# Mutating a minibinder against the DnaK suppressor protein from Planctomycetota

Target, DnaK suppressor protein: MKNESLKKEELEQFRKELLALRERLSGNVRYLTQAALNQNEEGLAGRAGSSIHPAELGSDNYEQEFTLSLVENEKEVLERVDAALKAIEEGTYGKCEMCGQRIPKIRLKAIPYATTCVKCAEESERQASRSE

Starting minibinder: QVPPLRHPPPRVLRRKYRATRRYLERRARRAGGGAARDAVLRVARVVLGIMERVMFAQAVARAQ

Backbone model:
């Protein structure tokens, strides 16, 4: 056993960080979803409607799609945050789901919702890079 | 079952980060000022902060 188990105090700190992150992500999802809906409803009739020319109308559709892509990204992280909080309750937080090795604390401090160790994360990301 | 997050290679993630920052800065300028702009900036801090955390983790992994 090369890595120590997370201390109770460390686990509580990560739990607090995950809860705070969950709040921020939930707020972002709500805000960005509403912003995308407002773009659709307020297009040509917006506050600066007289300054919108045709190219910017196409740009508004692009921006709605970009906003929605951000919503999806934030939802994916939110799902991981929820999964990490469940792992804390179950006593499995900090173990790599691919190999079972302990996830280093420096990695958890950067990405509290990480589910893989560095080695497995690199392998997974390398495979995704080849598929591109 | 929630599939593992897979992050793009560091070069691709840096490009996406810059594009996202430019997009959010543009939205903040279009909002004009006051509360509307501040709301965009609060969202941007979280969105870009998440990407910065991933880039940091990728840099640490490569150094090891």
């Amino acid at each position: 056993m090369k890595n120590e188990s997370l201390k109770k105090e460390e686990l509580e700190q990560f739990r607090k960080e995950l809860l705070a992150l969950r709040e921020r992500l939930s707020g972002n999802v709500r805000y960005l979803t509403q912003a995308a809906l407002n773009q659709n409803e307020e297009g040509l009739a917006g506050r600066a409607g007289s300054s919108i020319h045709p190219a910017e109308l196409g740009s508004d559709n692009y921006e709605q799609e970009f906003t929605l892509s951000l919503v999806e990204n934030e939802k994916e992280v939110l799902e991981r945050v929820d999964a990490a909080l469940k792992a804390i309750e179950e006593g499995t937080y900090g173990k790599c789901e691919m190999c079972g090795q302990r996830i280093p604390k420096i990695r958890l401090k950067a990405i509290p919702y990480a589910t893989t160790c560095v080695k497995c994360a690199e392998e997974s990301e390398r495979q995704a890079s080849r598929s591109e | 079952q929630v599939p593992p997050l897979r992050h793009p290679p560091p070069r691709v993630l840096r490009r996406k980060y810059r594009a996202t920052r430019r997009y959010l800065e543009r939205r903040a300028r279009r909002a004009g000022g006051g509360a509307a702009r501040d709301a965009v900036l609060r969202v941007a801090r979280v969105v870009l902060g998440i990407m910065e955390r991933v880039m940091f983790a990728q840099a640490v992994a490569r150094a090891q």

All structures and binding changes described here are computational predictions, not experimental observations.

## Y23A and V54I

The binder mutations Y23A and V54I were disfavored by the calculation relative to the starting design. Y23, on the binder's first helix, had rested against target F66 and L70 and hydrogen-bonded to target T67. Alanine, with neither ring nor hydroxyl, kept none of this. On the second helix, I54 lost valine's faint contact with target I111, and the binder shifted. Removing the tyrosine was the likelier cause, though the pair did not isolate it.

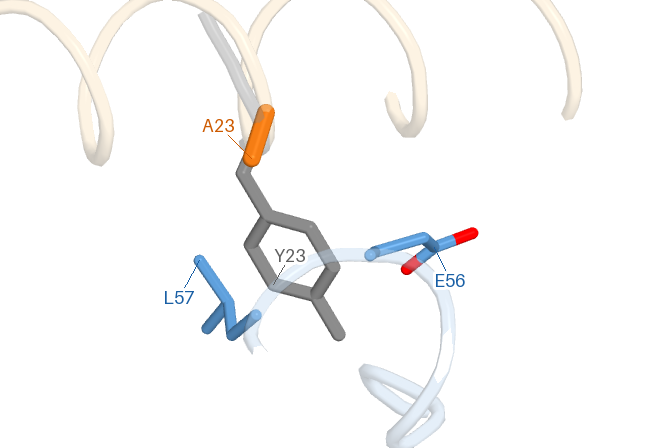
Y23A near target E56 and L57, with the old binder laid onto the new pose, the old side chain gray, the new one orange and target residues blue. These views use one predicted model apiece and draw its polar contacts as dashes; the description keeps to bonds found in a majority of the models.

## K16E and I50Y

The calculation strongly disfavored K16E with I50Y. In the starting design, still the current lead, binder K16 grazed target N73, while I50 on the second helix sat against target V77. The mutant could not be placed reliably. Tyrosine may have been too large for that aliphatic contact, but the charge reversal could also have mattered.

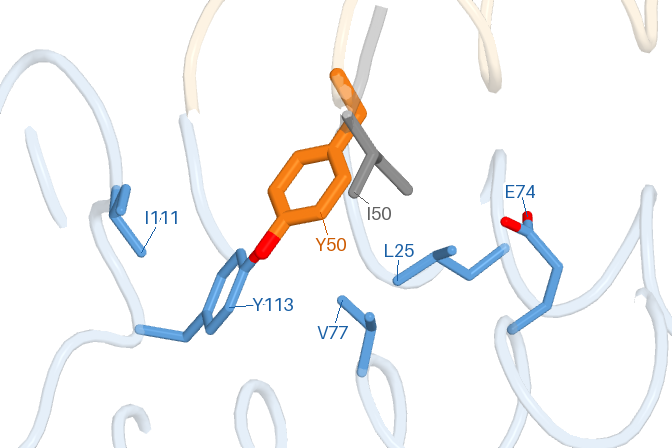
I50Y laid onto the earlier pose, among target L25, E74, V77, I111 and Y113.

## T20M and R27W

Pairing T20M with R27W on the first helix was heavily disfavored. Binder T20 had nestled against target F66 and L70, and R27 had only skimmed target A35 and Q39. No dependable pose emerged, so crowding by the longer methionine or the broad tryptophan ring was only a guess.

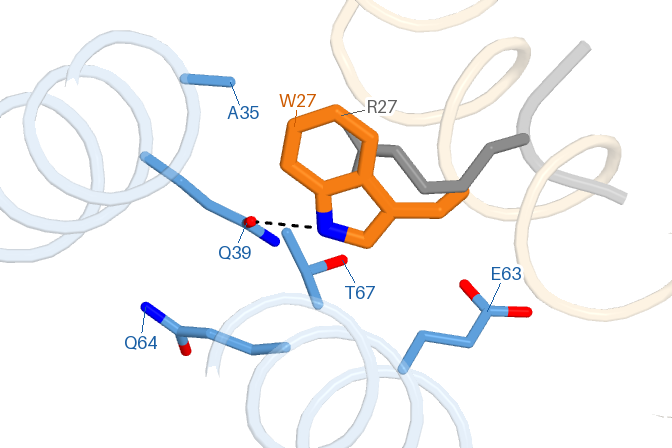
R27W with target A35, Q39, E63, Q64 and T67.

## R6E and P8L

R6E and P8L, in the binder's N-terminal loop, were strongly favored, and this mutant became the current lead. R6 had hydrogen-bonded to target S124, whereas E6 formed a salt bridge with target R80. L8 brushed target E125, where proline had made no lasting contact.

Other contacts rearranged too. Binder P4 gained target E76, H7 settled against target S124, and Q58 hydrogen-bonded to target E125. In exchange, binder P3 and L5 let go of target R80, and L5 also left target Y113. Pairing an acid with the target's arginine was a plausible source of the gain, although removing a proline may also have freed the loop to adjust.

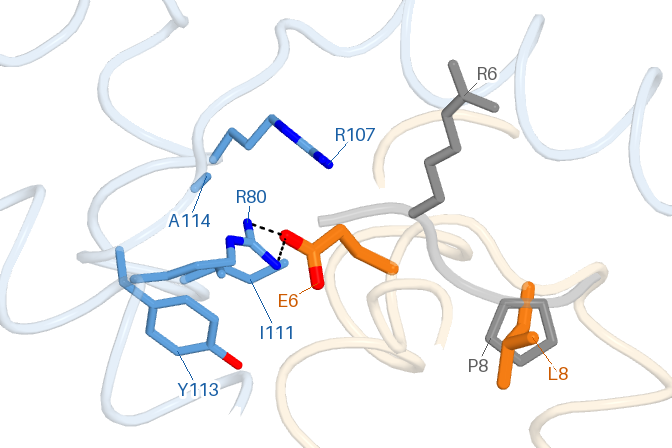
R6E and P8L with target R80, R107 and Y113, the old binder laid onto the new pose.

## V2Y and P9Y

Two loop tyrosines, V2Y and P9Y, were strongly disfavored against the new lead. Y2 lay against target E72 as valine had. Y9 kept target S129 but traded A128 for E125, and binder P4 lost target E76. These modest changes did not explain so large a penalty.

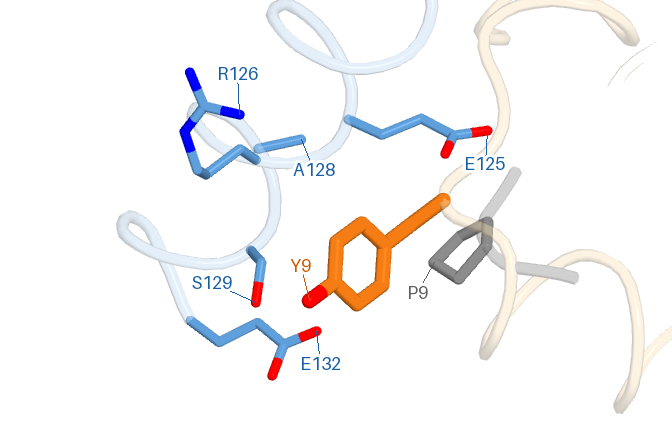
P9Y beside target E125, A128 and S129.

## R27G and R53M

The calculation disfavored R27G combined with R53M. Binder R53 had leaned on target A110 and hydrogen-bonded to its backbone. Methionine, unable to donate that bond, only grazed target A110, I111 and P112. At binder position 27, light contacts moved from target Y31, A35 and Q39 to L44 and A45. Binder Y23 and I50 gained target L44 and L25, respectively, while T20 lost target F66. Either the missing hydrogen bond or a helix loosened by glycine could have been responsible.

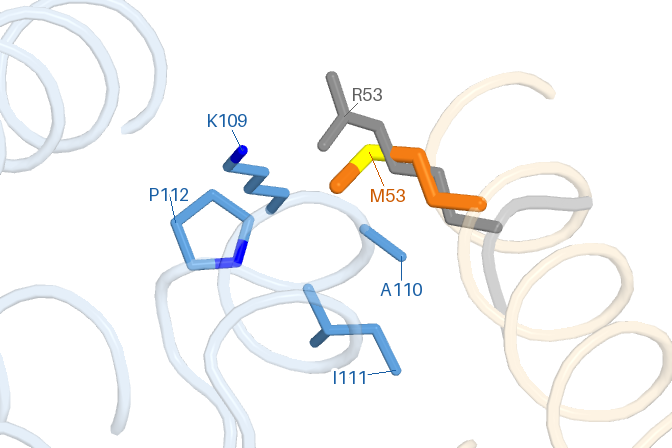
R53M beside target K109, A110, I111 and P112.

## V2K and Y23H

V2K with Y23H was disfavored by a wide margin. The binder adopted another pose, with position 2 leaving target E72 for a salt bridge with target E125. Y23 had covered target E63, F66, T67 and L70, but H23 instead met target L57 and hydrogen-bonded to its backbone. The smaller, more polar ring may have been unable to hold the original patch.

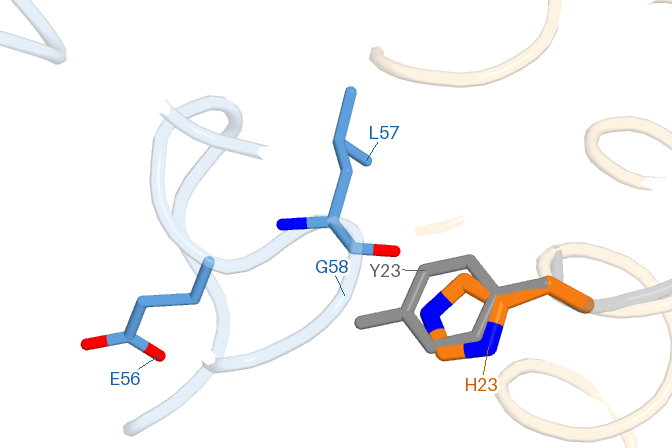
Y23H near target E56, L57 and G58, with the old binder laid onto the new pose.

## V2N and V43Q

The mutant carrying V2N and V43Q was strongly disfavored. N2 only skimmed target E72 and N73. On the second helix, Q43 retained valine's backbone hydrogen bond to target N28 and its contact with target Y31, but lost target L32. Binder V47 also lost target E74. A polar amide probably suited this largely hydrophobic spot less well than valine.

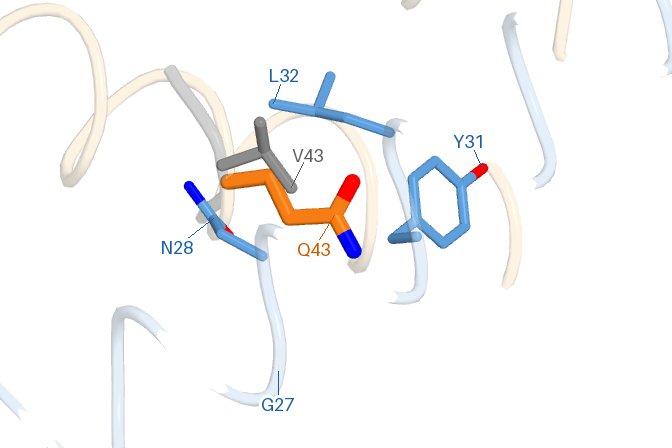
V43Q with target G27, N28, Y31 and L32.

## H7Q and L8M

The calculation was essentially indifferent to H7Q and L8M, and neither was kept. Q7 stayed against target S124 but gave up histidine's hydrogen bond to target T116 and contact with A121. M8 remained peripheral, brushing target N73 and E125. Those histidine contacts seemed dispensable, unless methionine offset their loss.

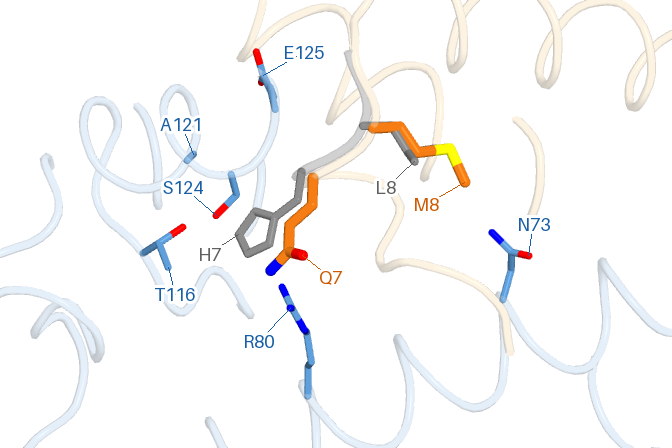
H7Q and L8M with target N73, T116, A121, S124 and E125.

## V2R and K16Q

V2R plus K16Q was neither favored nor disfavored, leaving the current lead in place. Where valine had simply touched target E72, R2 formed a salt bridge with it and hydrogen-bonded to target N73 and the S69 backbone. Q16 grazed target N73 as lysine had. The new polar bonds may have only repaid the cost of shedding water and ordering a flexible terminus.

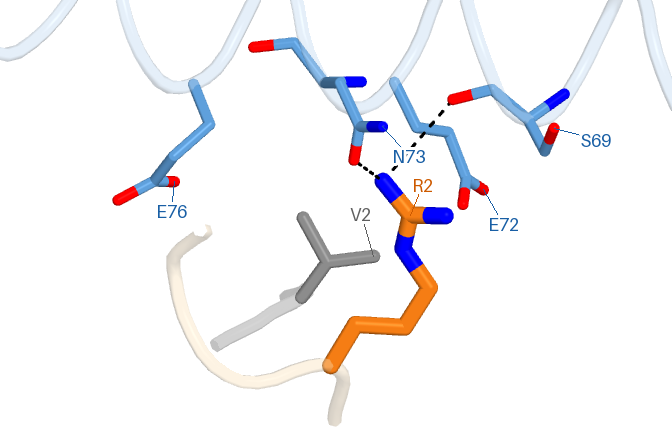
V2R with target S69, E72, N73 and E76.

## K16E and A39R

Combining K16E with A39R was heavily disfavored. Binder K16 and A39 had only light contacts, with target N73 and Y31 respectively, yet the mutant had no trustworthy pose. Both mutants containing K16E ended this way, which cast suspicion on the glutamate without clearing the long arginine on the second helix.

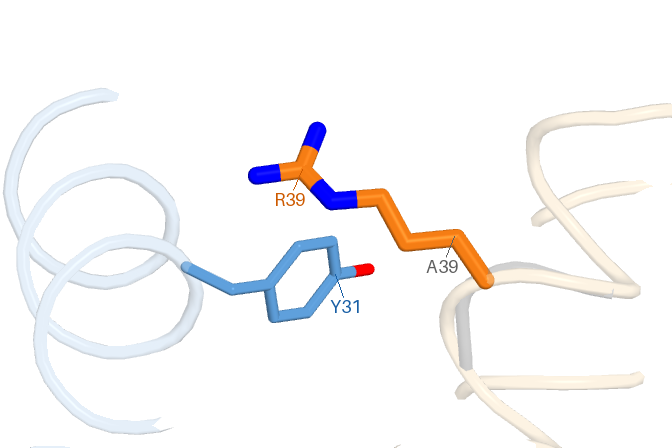
A39R laid onto the earlier pose beside target Y31.

## V43R and V46I

V43R and V46I, on neighboring turns of the second helix, were disfavored. The binder docked differently: R43 kept target Y31, lost N28 and L32, and hydrogen-bonded to target T67. Position 46 moved from target R24 and N28 to Y31 and L32. Isoleucine thus took over part of V43's site, suggesting that this patch preferred a nonpolar occupant.

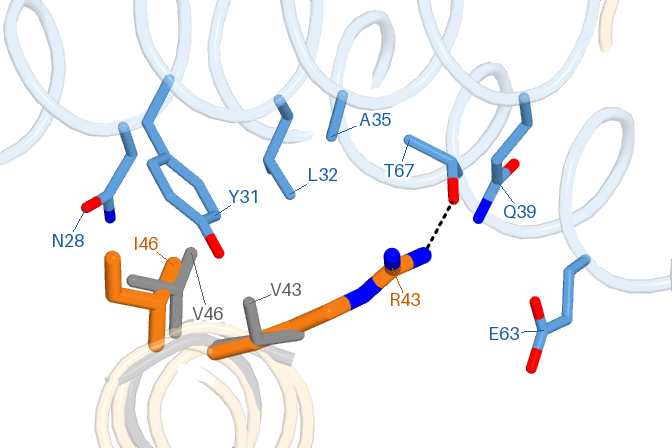
V43R and V46I with target N28, Y31, L32 and T67, the old binder laid onto the new pose.

## R27Y and V43F

The calculation came out strongly against R27Y with V43F. Binder R27 had lain loosely near target Y31, A35 and Q39, while V43 fitted against target N28, Y31 and L32. No reliable pose was found. Phenylalanine preserved the hydrophobic character, so excess bulk from either new ring was a possible explanation.

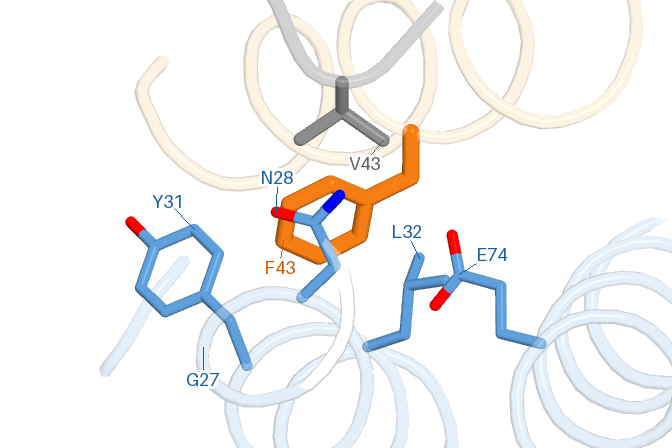
V43F among target N28, Y31, L32 and E74.

## L5T and Y23T

L5T together with Y23T was strongly disfavored. Binder L5 had grazed target N73, and T5 made similarly faint contacts with target S69, L70 and N73. T23 held nothing steadily, and the pose changed. Threonine's hydroxyl apparently could not stand in for a ring spanning target F66 and L70.

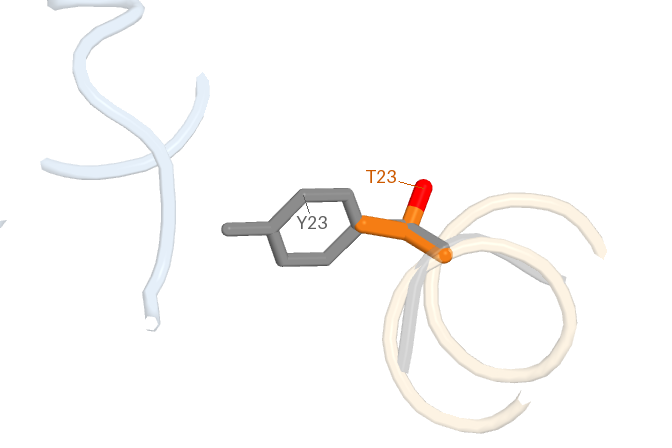
Y23T with the old binder laid onto the new pose and no target residue near enough to draw.

## L8H and A39F

The L8H and A39F mutant was sharply disfavored. Binder L8 and A39 had only brushed target E125 and Y31, respectively, and the mutant could not be docked with confidence. Together with A39R, this hinted at limited room at position 39, though neither replacement was tested alone.

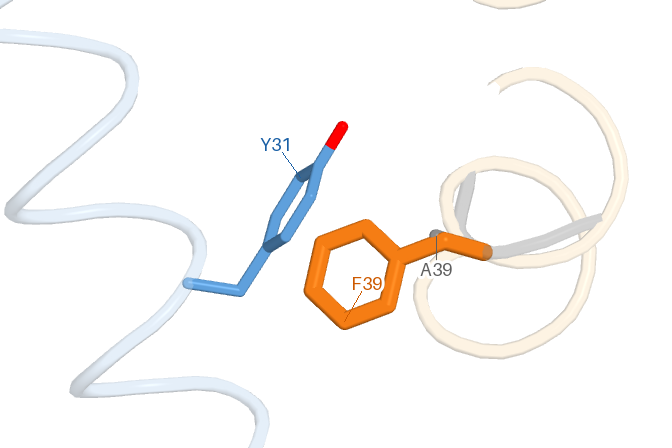
A39F laid onto the earlier pose next to target Y31.

## R26Q and V43L

The calculation disfavored R26Q with V43L. Q26 lost arginine's slight contact with target Y62. L43 still met target N28, Y31 and L32, but its backbone hydrogen bond to N28 disappeared, and binder T20 lost target F66. Even one extra carbon may have nudged the helices out of position.

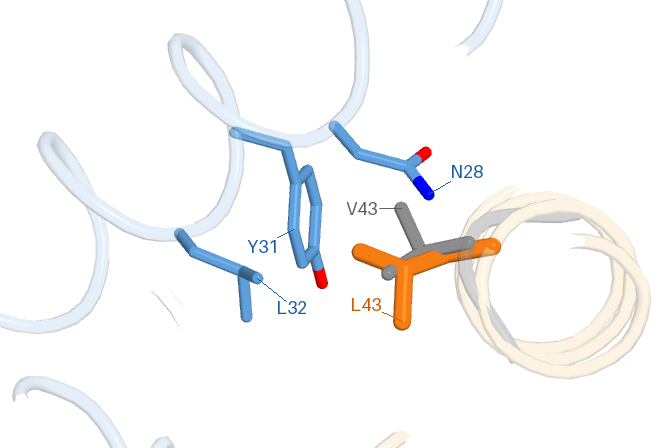
V43L with target N28, Y31 and L32.

## L5F and V54M

Introducing L5F and V54M was heavily disfavored. Binder L5 had skimmed target N73, and V54 had rested on target I111. Without a credible pose, the contacts could not show whether the aromatic loop residue or the longer, flexible methionine was to blame.

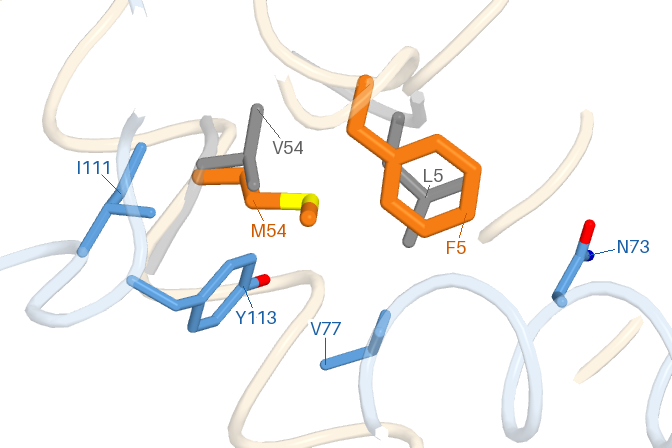
L5F and V54M laid onto the earlier pose with target N73, V77, I111 and Y113.

## V12N and A57F

V12N with A57F was strongly disfavored by the calculation. Binder V12 had no persistent target contact, whereas A57 sat directly against target I111. The mutant's placement was uncertain, but a phenyl ring plausibly overfilled a space suited to a methyl group.

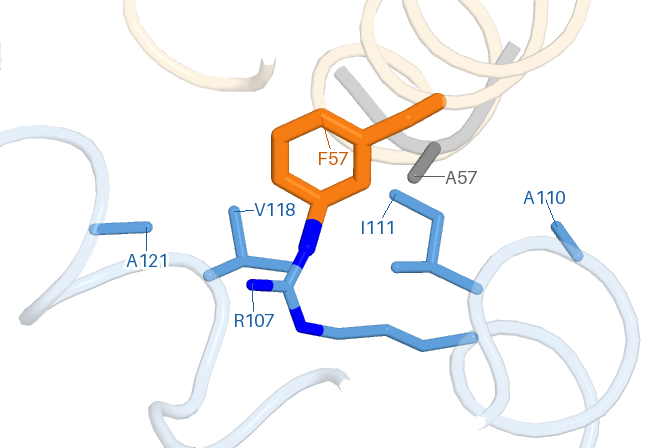
A57F among target R107, A110, I111, V118 and A121.

## L24F and V54I

The calculation favored L24F with V54I, and both joined the current lead. Binder L24 had made no steady contact, but F24 reached target L70, extending the hydrophobic patch formed by binder T20 and Y23. I54 kept valine's contact with target I111. Binder L5 also settled onto target N73, and E6 added a salt bridge to target R107. The new ring was an appealing explanation, although neither mutation was isolated. V54I had also appeared in the disfavored Y23A mutant, which strengthened the suspicion that losing the tyrosine had caused that result.

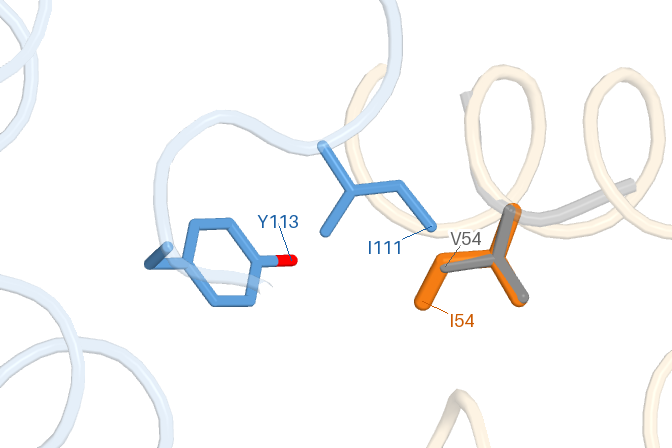
V54I beside target I111 and Y113.

## The resulting design and what the target wants

The best design carried R6E, P8L, L24F and V54I, and the calculation strongly favored it over the start.

Final minibinder: QVPPLEHLPPRVLRRKYRATRRYFERRARRAGGGAARDAVLRVARVVLGIMERIMFAQAVARAQ

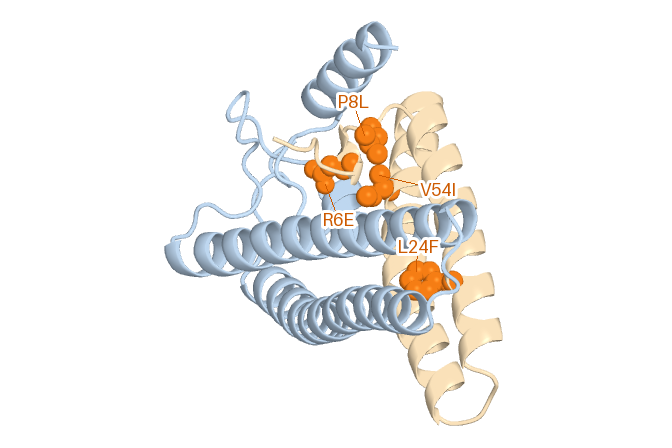
The whole final complex, with the target pale blue, the binder pale orange and side chains that differ from the start as orange spheres.

On the binder's first helix, the predictions favored T20, Y23 and F24 covering the target's F66 and L70 patch, with tyrosine also hydrogen-bonding to target T67 and binder R30 pairing with target E63. On the second helix, they favored compact nonpolar side chains: V43 against target N28, Y31 and L32, V46 against target R24 and N28, I50 against target V77, and I54 and A57 against target I111. Binder R53 supplied hydrogen bonds to the target backbone at K109 and A110. In the loop, the favored arrangement had an acidic E6, introduced alongside L8, bridging target R80 and R107.

Because mutations came in pairs, the things to avoid were inferences. The predictions argued most consistently against replacing binder Y23 with smaller residues or V43 with larger or polar ones. More tentatively, they disfavored bulky residues at binder positions 39, 50 and 57, glutamate at 16, and replacing R27.